# Exploring a minibinder's interface with the protease Prp

The starting design is a 73-residue minibinder directed at the ribosomal processing cysteine protease Prp from Spirochaetales. Nothing here comes from experiment: the structures and the effects on binding are all computed.

Target sequence, possibly one domain of the protein: MITAVLCRHKDGALASCEVSGHAGFAPKGADIICAAVSTVMRTTVAVLEAESLTEQLIFIDNSEHGRLAFRAAEASSAYTEQMIFAADYLQKGLEIIAAEYPKYLKLRVKTVK

Starting binder: MESESEREKEEEREIFKKELRRLFRRTRRAIEELYDSALEHGKSPSVKDFFRMILRYDKKIFKKFLKEPPPFN

In silico complex, binder last:
């Protein structure tokens, strides 16, 4: 079971996401979920870095041990729309994966301050 | 020359690629719909460029994992 916890601010802007656990060791079936989850997580991190949307991005890449996480410092109001769309992208991607593989991925979405 | 174990590994890799492509198409379609909805609601050009970048990185990373499965367990 992989657990994804996506945290969004009250305005919907992206705050953090942590993905941890194991998909269960069915050959290649586990690799599918790992590949899909890694794709959406790493895309989000790459875009945040490339656009410099936050001054303090902490990325923990411990994927070989079943953990991938990031935390973004609160962005200025100039980037709120972009941070909302980043959260929408990540949430939609994780939702689709969890819907296709409910035994292997659980998504929790939290609102944080 | 080819063992049964090697043939089974190749079959598993083809299933992996097929399923990952299917998930990629589903997620990409959903993100494009989200982007189209944003355009209809008058979002700024900077948001449009941002969505284009998301789609570009998503495709690039997906293609990477088709070739080299990620280490995430």
């Amino acid at each position: 079971m992989i657990t994804a916890v996506l945290c969004r601010h009250k305005d919907g802007a992206l705050a953090s996401c942590e993905v941890s656990g194991h998909a269960g060791f069915a050959p290649k079936g586990a690799d599918i979920i790992c590949a899909a989850v890694s794709t959406v997580m790493r895309t989000t991190v790459a875009v945040l870095e490339a656009e410099s949307l936050t001054e303090q991005l902490i990325f923990i890449d411990n994927s070989e041990h079943g953990r991938l996480a990031f935390r973004a410092a609160e962005a200025s109001s100039a980037y709120t729309e972009q941070m909302i769309f980043a959260a929408d992208y990540l949430q939609k991607g994780l939702e689709i994966i969890a819907a296709e593989y409910p035994k292997y991925l659980k998504l929790r979405v939290k609102t944080v301050k | 020359m080819e063992s049964e174990s090697e043939r089974e590994k190749e079959e598993e890799r083809e299933i992996f690629k097929k399923e990952l492509r299917r998930l990629f198409r589903r997620t990409r379609r959903a993100i494009e719909e989200l982007y189209d909805s944003a355009l209809e609601h008058g979002k700024s050009p900077s948001v449009k460029d941002f969505f284009r970048m998301i789609l570009r990185y998503d495709k690039k990373i997906f293609k990477k994992f088709l070739k080299e499965p990620p280490p995430f367990n």

The binder lays two helices and a tail against a mostly helical surface. Its first helix runs from target I32 and A35, past E100 and I96, to Y89 and F85, with binder R22 and R26 forming salt bridges to E100. The second helix returns along target Q82, V47, T43 and T39. The tail then places binder F72 among target residues including I2, V19, C34 and L68.

Each variant mutates the baseline, meaning the best design so far, and is compared with it. Mutations always refer to the binder.

## 1. F65S

F65S, in the second helix, is predicted to be deleterious. The phenylalanine lies against target A35, S38, T39 and R42, whereas serine makes only a hydrogen bond to T39. That bond probably cannot repay the loss of a broad ring covering the target helix, and F65 stays.

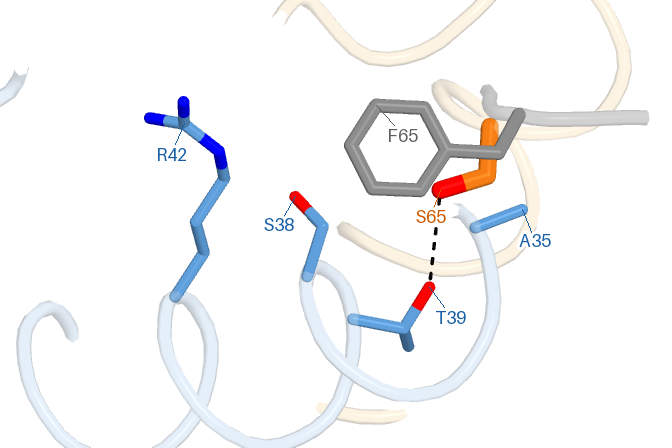
F65S beside target A35, S38, T39 and R42, with the old side chain gray, the new one orange and the target's residues blue. In every panel, a dashed line is a polar contact in that particular model; only those that persist from model to model count as bonds in the text.

## 2. S5K

Near the start of the first helix, S5K is predicted to be neutral. Neither serine nor lysine makes lasting contact with Prp, so the added charge has no evident partner. The baseline is unchanged.

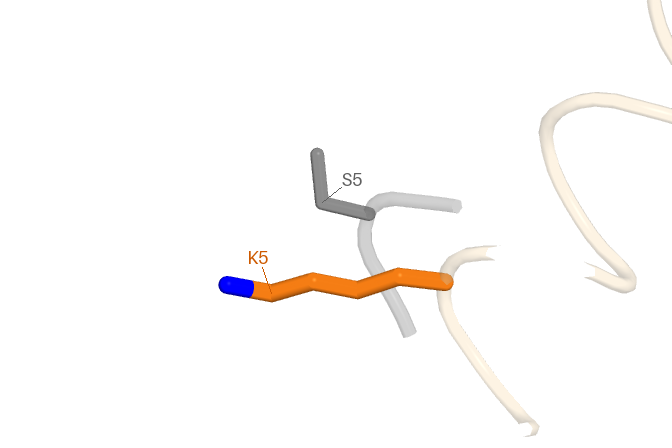
S5K, with no target residue near enough to draw.

## 3. M53L

With M53L in the second helix, the design is expected to be a stronger binder. Leucine touches the same target residues as methionine, V47 and E51, so local contacts do not explain the gain. Its lower flexibility may help, as may new contacts elsewhere, including binder Y35 against target F85. M53L enters the baseline.

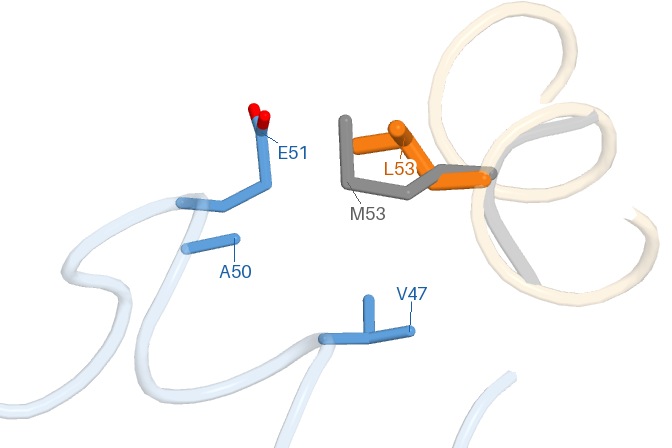
M53L beside target V47, A50 and E51.

## 4. S44N, F62Q and N73G

Combining S44N, F62Q and N73G is expected to give a weaker binder. In the loop between the helices, asparagine 44 still hydrogen-bonds to target E81 but lacks the additional backbone bond seen with serine. Position 62 only grazes target T39 before and after. At the tail's tip, glycine keeps a backbone bond to target S63 but loses contact with H22. The cost cannot be assigned to one mutation, and none is kept.

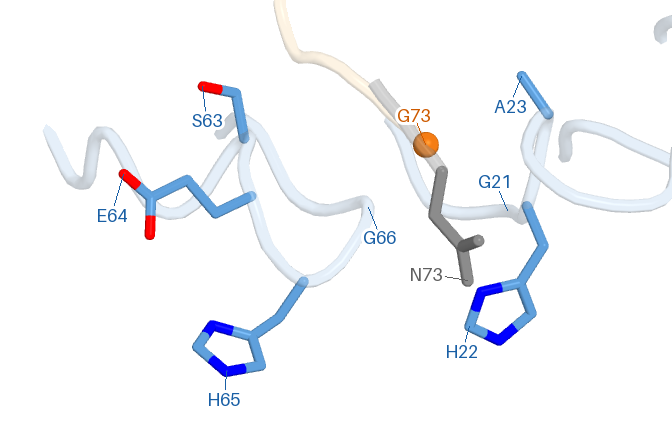
N73G near target H22, S63, E64 and their neighbours.

## 5. K43F

The loop mutation K43F is predicted to be neutral. Phenylalanine rests against target E81, as lysine does, and also reaches I84. Extra hydrophobic contact at this edge apparently brings no net benefit, so the lysine remains.

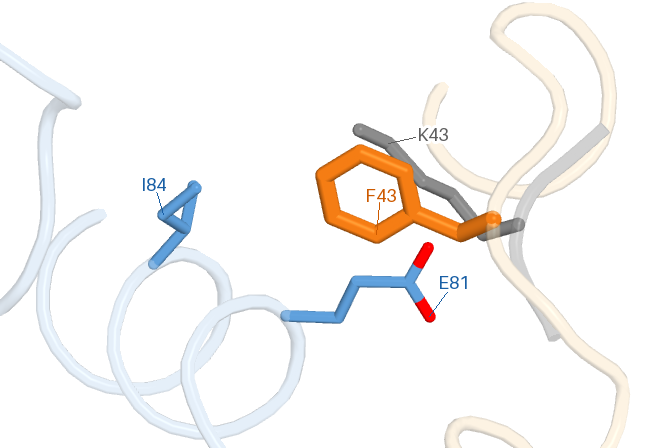
K43F beside target E81 and I84.

## 6. F16A, F50L and F65Y

Together, F16A, F50L and F65Y are predicted to be beneficial. Alanine 16, in the first helix, keeps contact with target I32 while giving up D31 and A35. Leucine 50, in the second, retains target V47, L53, Q82 and F85 but no longer reaches A86. Tyrosine 65 still covers target A35 and S38, loses T39 and adds a hydrogen bond to R42.

Unlike serine, tyrosine offers a polar group without sacrificing the ring, which is one plausible source of the gain. No mutation is isolated here, however, and all three are carried forward as the new baseline.

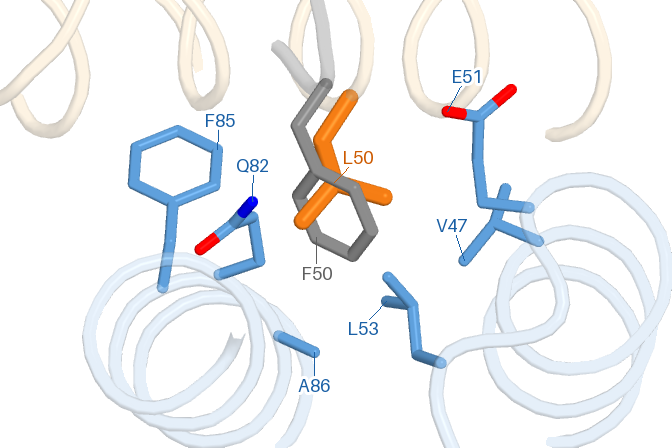
F50L among target V47, E51, L53, Q82, F85 and A86.

## 7. P70K

In the tail, P70K is predicted to make little difference. Proline sits against target C34 and A35, while lysine finds no stable partner, and binder F72 loses touch with target I2 and R67. These contacts seem dispensable, but with nothing gained the baseline keeps P70.

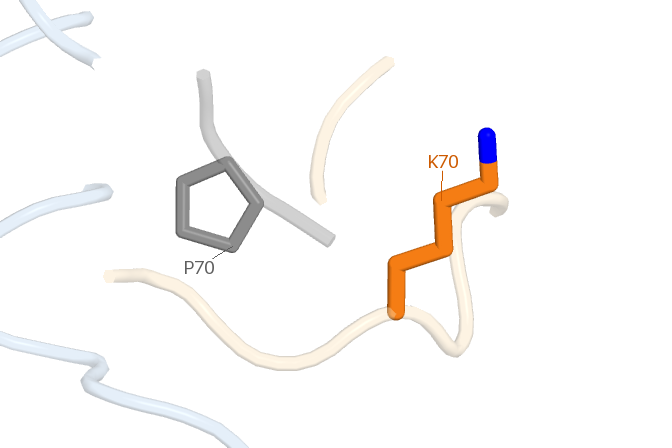
P70K, with the old binder superimposed on the new pose and no target residue near enough to draw.

## 8. K17I, Y35L and L50F

The variant carrying K17I, Y35L and L50F is expected to be a much weaker binder. Position 17, in the first helix, stays clear of Prp. Further along, leucine 35 barely reaches target F85, which the tyrosine lay against. Phenylalanine 50 regains target E51 and A86, while binder A16 and E19 lose target I32.

The added contacts at 50 do not rescue the design. Losing the ring at 35 may matter, but the causes cannot be separated, and the set is discarded.

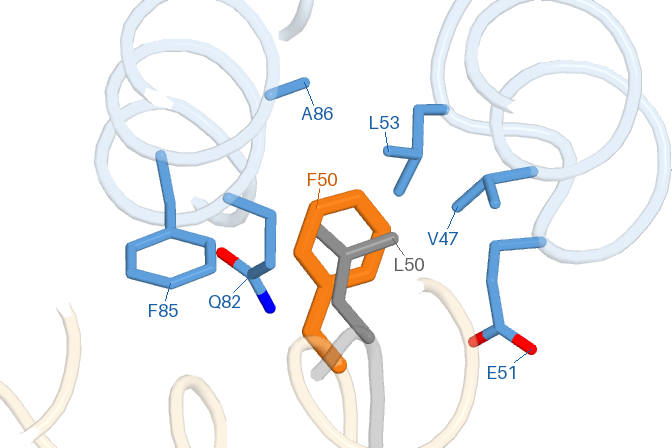
L50F among target V47, E51, L53, Q82, F85 and A86.

## 9. S44R

S44R, between the helices, is predicted to be neutral. Arginine gives up serine's hydrogen bonds to target E81, but neighbouring binder K43 forms a salt bridge with that glutamate and may compensate. The serine's bonds therefore look replaceable. The baseline stands.

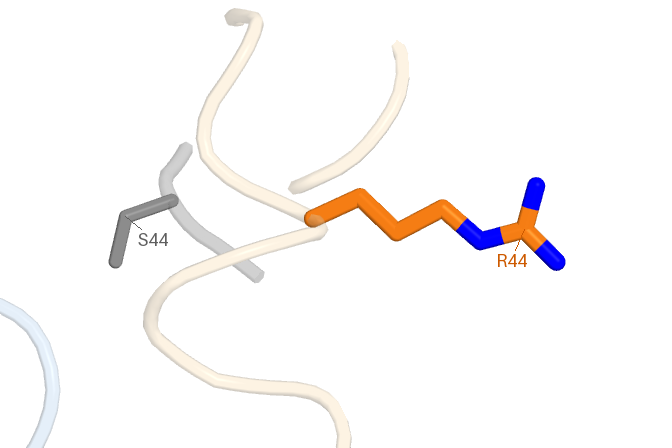
S44R, with the old binder overlaid on the new pose and no target residue within drawing range.

## 10. T27V, E40A and D58A

The combined effect of T27V, E40A and D58A is predicted to be neutral. In the first helix, valine 27 settles against target G93 and I96, where threonine only brushed Y89 and I96. Position 40 has no steady contact either way. In the second helix, alanine 58 touches target T43 but loses aspartate's hydrogen bonds to T43 and Y89. Better hydrophobic packing might offset the lost bonds, or each effect may be small. None of the three is adopted.

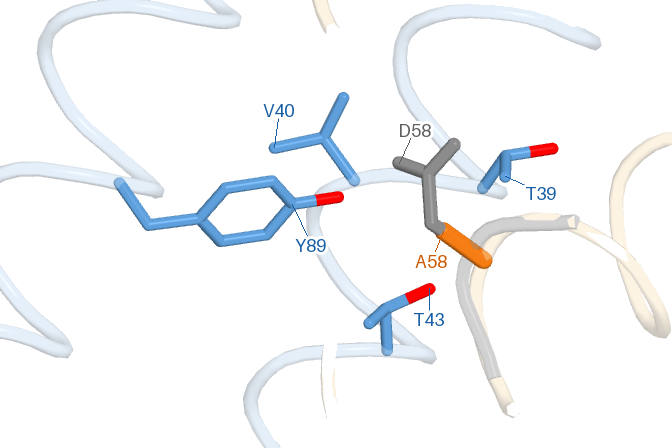
D58A near target T39, V40, T43 and Y89.

## 11. E12F, L34Y and P70Q

Introducing E12F, L34Y and P70Q is predicted to be strongly deleterious, and the binder takes a different pose. Position 12 remains away from the target. Leucine 34, in the first helix, lay against target F85, D88 and Y89, but tyrosine holds none of them. Glutamine 70 likewise loses target C34 and A35.

Because lysine is tolerated at 70, an ill-fitting ring at 34 is a reasonable suspect, although the shifted pose blurs cause and effect. The variant is dropped.

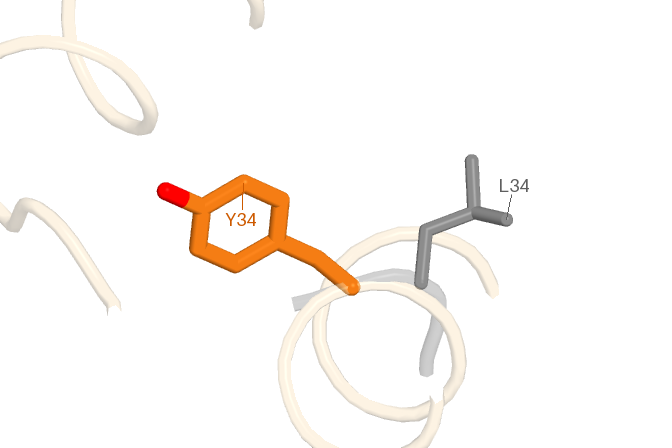
L34Y, with the old binder superimposed on the new pose and no target residue close enough to show.

## 12. D58L

On its own, D58L is expected to make a much weaker binder. Leucine rests on target T43 but cannot form aspartate's hydrogen bonds to T43 and Y89. Alanine also lacks those bonds and is tolerated in variant 10, albeit with other mutations, so their loss may not be the whole explanation. A bulkier, branched side chain may fit this polar spot poorly. D58 is retained.

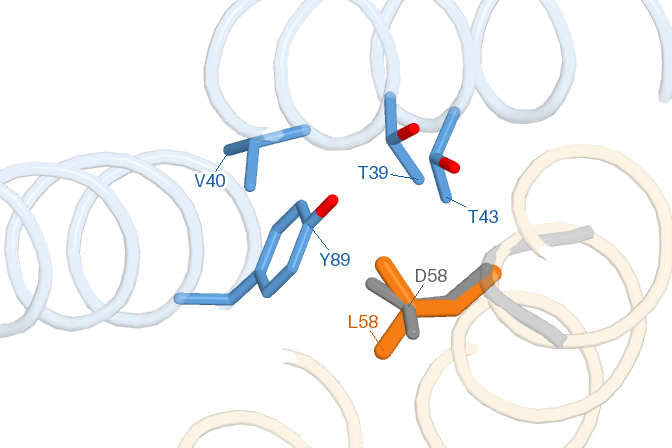
D58L near target T39, V40, T43 and Y89.

## 13. P71N

No clear change in binding is predicted for the tail mutation P71N. Proline only skims target R42, S63 and E64, and asparagine skims S63 alone. There seems to be little here to lose, and the baseline stays as it is.

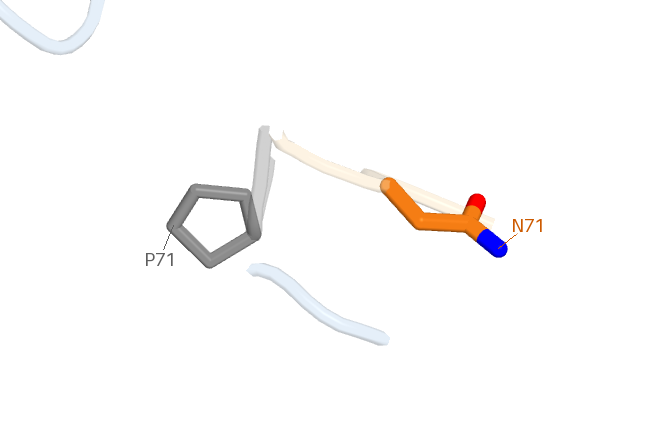
P71N, with the old binder overlaid on the new pose and no target residue near enough to draw.

## 14. L23M

L23M, in the first helix, is predicted to be neutral. Leucine contacts target E100 and Y101, while methionine keeps E100 and trades Y101 for I96 and I97. This largely hydrophobic patch appears to accept either aliphatic shape, and leucine stays.

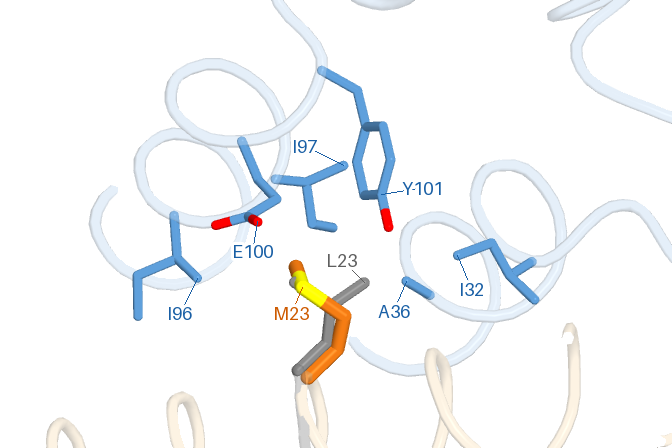
L23M among target I32, A36, I96, I97, E100 and Y101.

## 15. F72A

Trimming the tail's ring with F72A is predicted to be deleterious. Phenylalanine nestles among target I2, V19, S20, C34, S63, G66, R67 and L68. Alanine leaves that pocket and merely grazes target D31. The loss of buried hydrophobic surface is the likely cost, so F72 is kept.

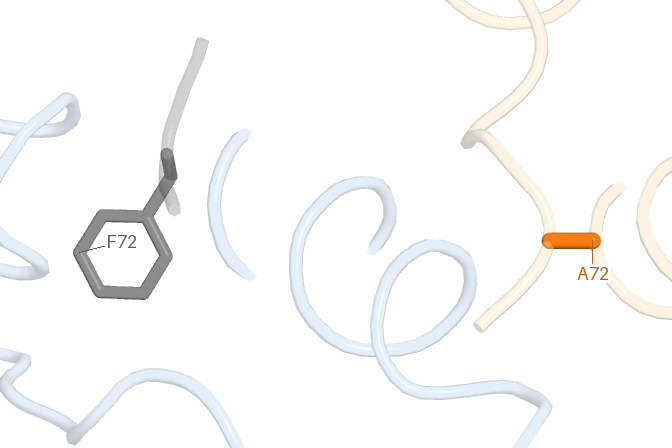
F72A, with the old binder superimposed on the new pose and no target residue within drawing range.

## 16. E19Y, L23F and L34A

With E19Y, L23F and L34A, all in the first helix, the design is expected to be a far weaker binder. No reliable pose emerges, so the new contacts are unknown. In the baseline, E19 touches target I32 and hydrogen-bonds to Y101, L23 meets target E100 and Y101, and L34 rests on target F85, D88 and Y89. Two new rings could crowd one end of the interface while alanine leaves a gap at the other. None is carried forward.

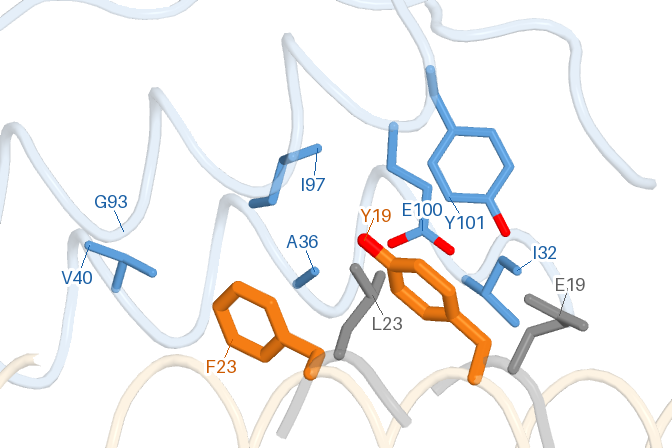
L23F and E19Y near target I32, A36, I97, E100 and Y101.

## 17. I31A, F62H and F72A

As a group, I31A, F62H and F72A are predicted to be neutral. Alanine 31, in the first helix, still touches target Y89, and histidine 62 grazes target T39 as phenylalanine did. Alanine 72 again vacates its pocket. Binder T27 gains target V40, but other contacts are lost, and nothing clearly explains why F72A is tolerated here. Its cost evidently depends on context. The baseline holds.

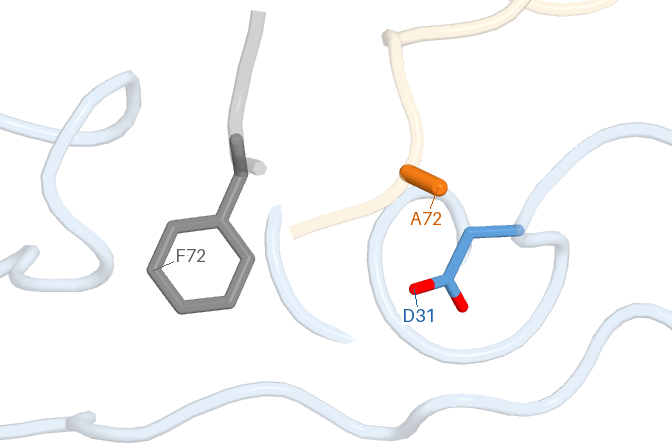
F72A near target D31, with the old binder overlaid on the new pose.

## 18. Y35L, D58H and F72A

The combination of Y35L, D58H and F72A is predicted to be severely deleterious, and its placement on Prp is too uncertain to read contacts from. It replaces the ring against target F85, the aspartate bonded to target T43 and Y89, and the ring in the tail's pocket. Histidine's bulk at 58 could repeat leucine's apparent problem, but any of the three may contribute. The set is not kept.

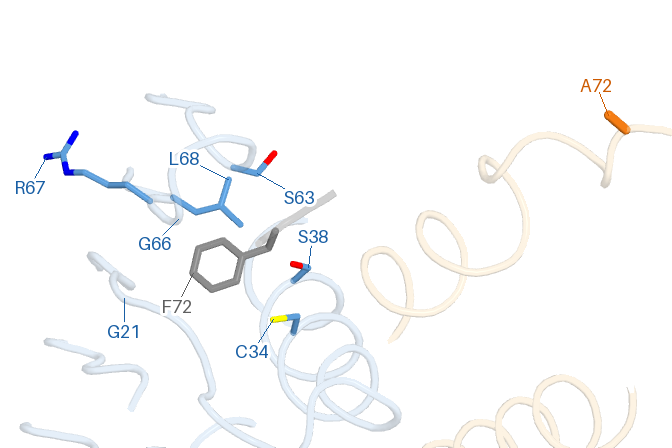
F72A near target C34, S63, G66, R67 and L68, with the variant laid onto the earlier design's pose.

## What Prp asks of a binder

The best design is variant 6, which carries F16A, F50L, M53L and F65Y. It is expected to be a stronger binder than the starting design, and its interface is modelled with confidence.

Final binder: MESESEREKEEEREIAKKELRRLFRRTRRAIEELYDSALEHGKSPSVKDLFRLILRYDKKIFKKYLKEPPPFN

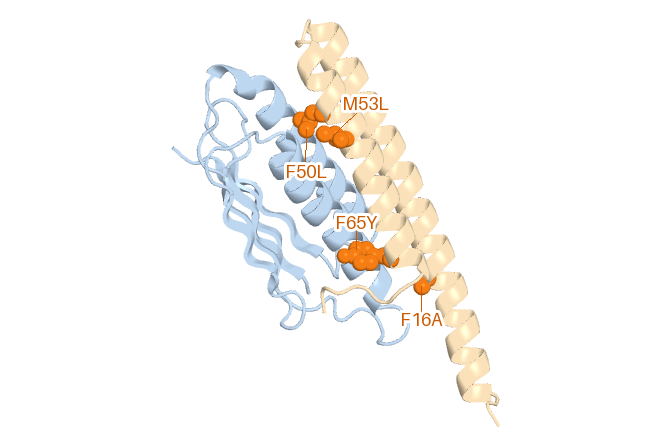
The final complex, with the target pale blue, the binder pale orange and side chains that differ from the start as orange spheres.

The predictions favor hydrophobic cover around target F85 and Y89, supplied by binder L34, Y35, L50 and I54. Keeping L34 and Y35 is prudent, since every variant replacing either is predicted to be much weaker, though always alongside other mutations. Leucine is preferred to methionine at binder 53, beside target E51, while either suits binder 23. Binder R22 and R26 pair with target E100, but their contribution is untested.

Aromatic side chains are favored at binder 65, where tyrosine covers target A35 and S38 and bonds to R42, and, less consistently, at 72, in the pocket by target V19 and L68. Binder 58 appears to need a small side chain, with aspartate able to bond to target T43 and Y89.

The changes to avoid are bulk at 58, a small polar replacement at 65 and, as a rule, emptying the pocket at 72. Binder positions 5, 43, 44, 70 and 71 each tolerate the single mutation tried, without any predicted gain.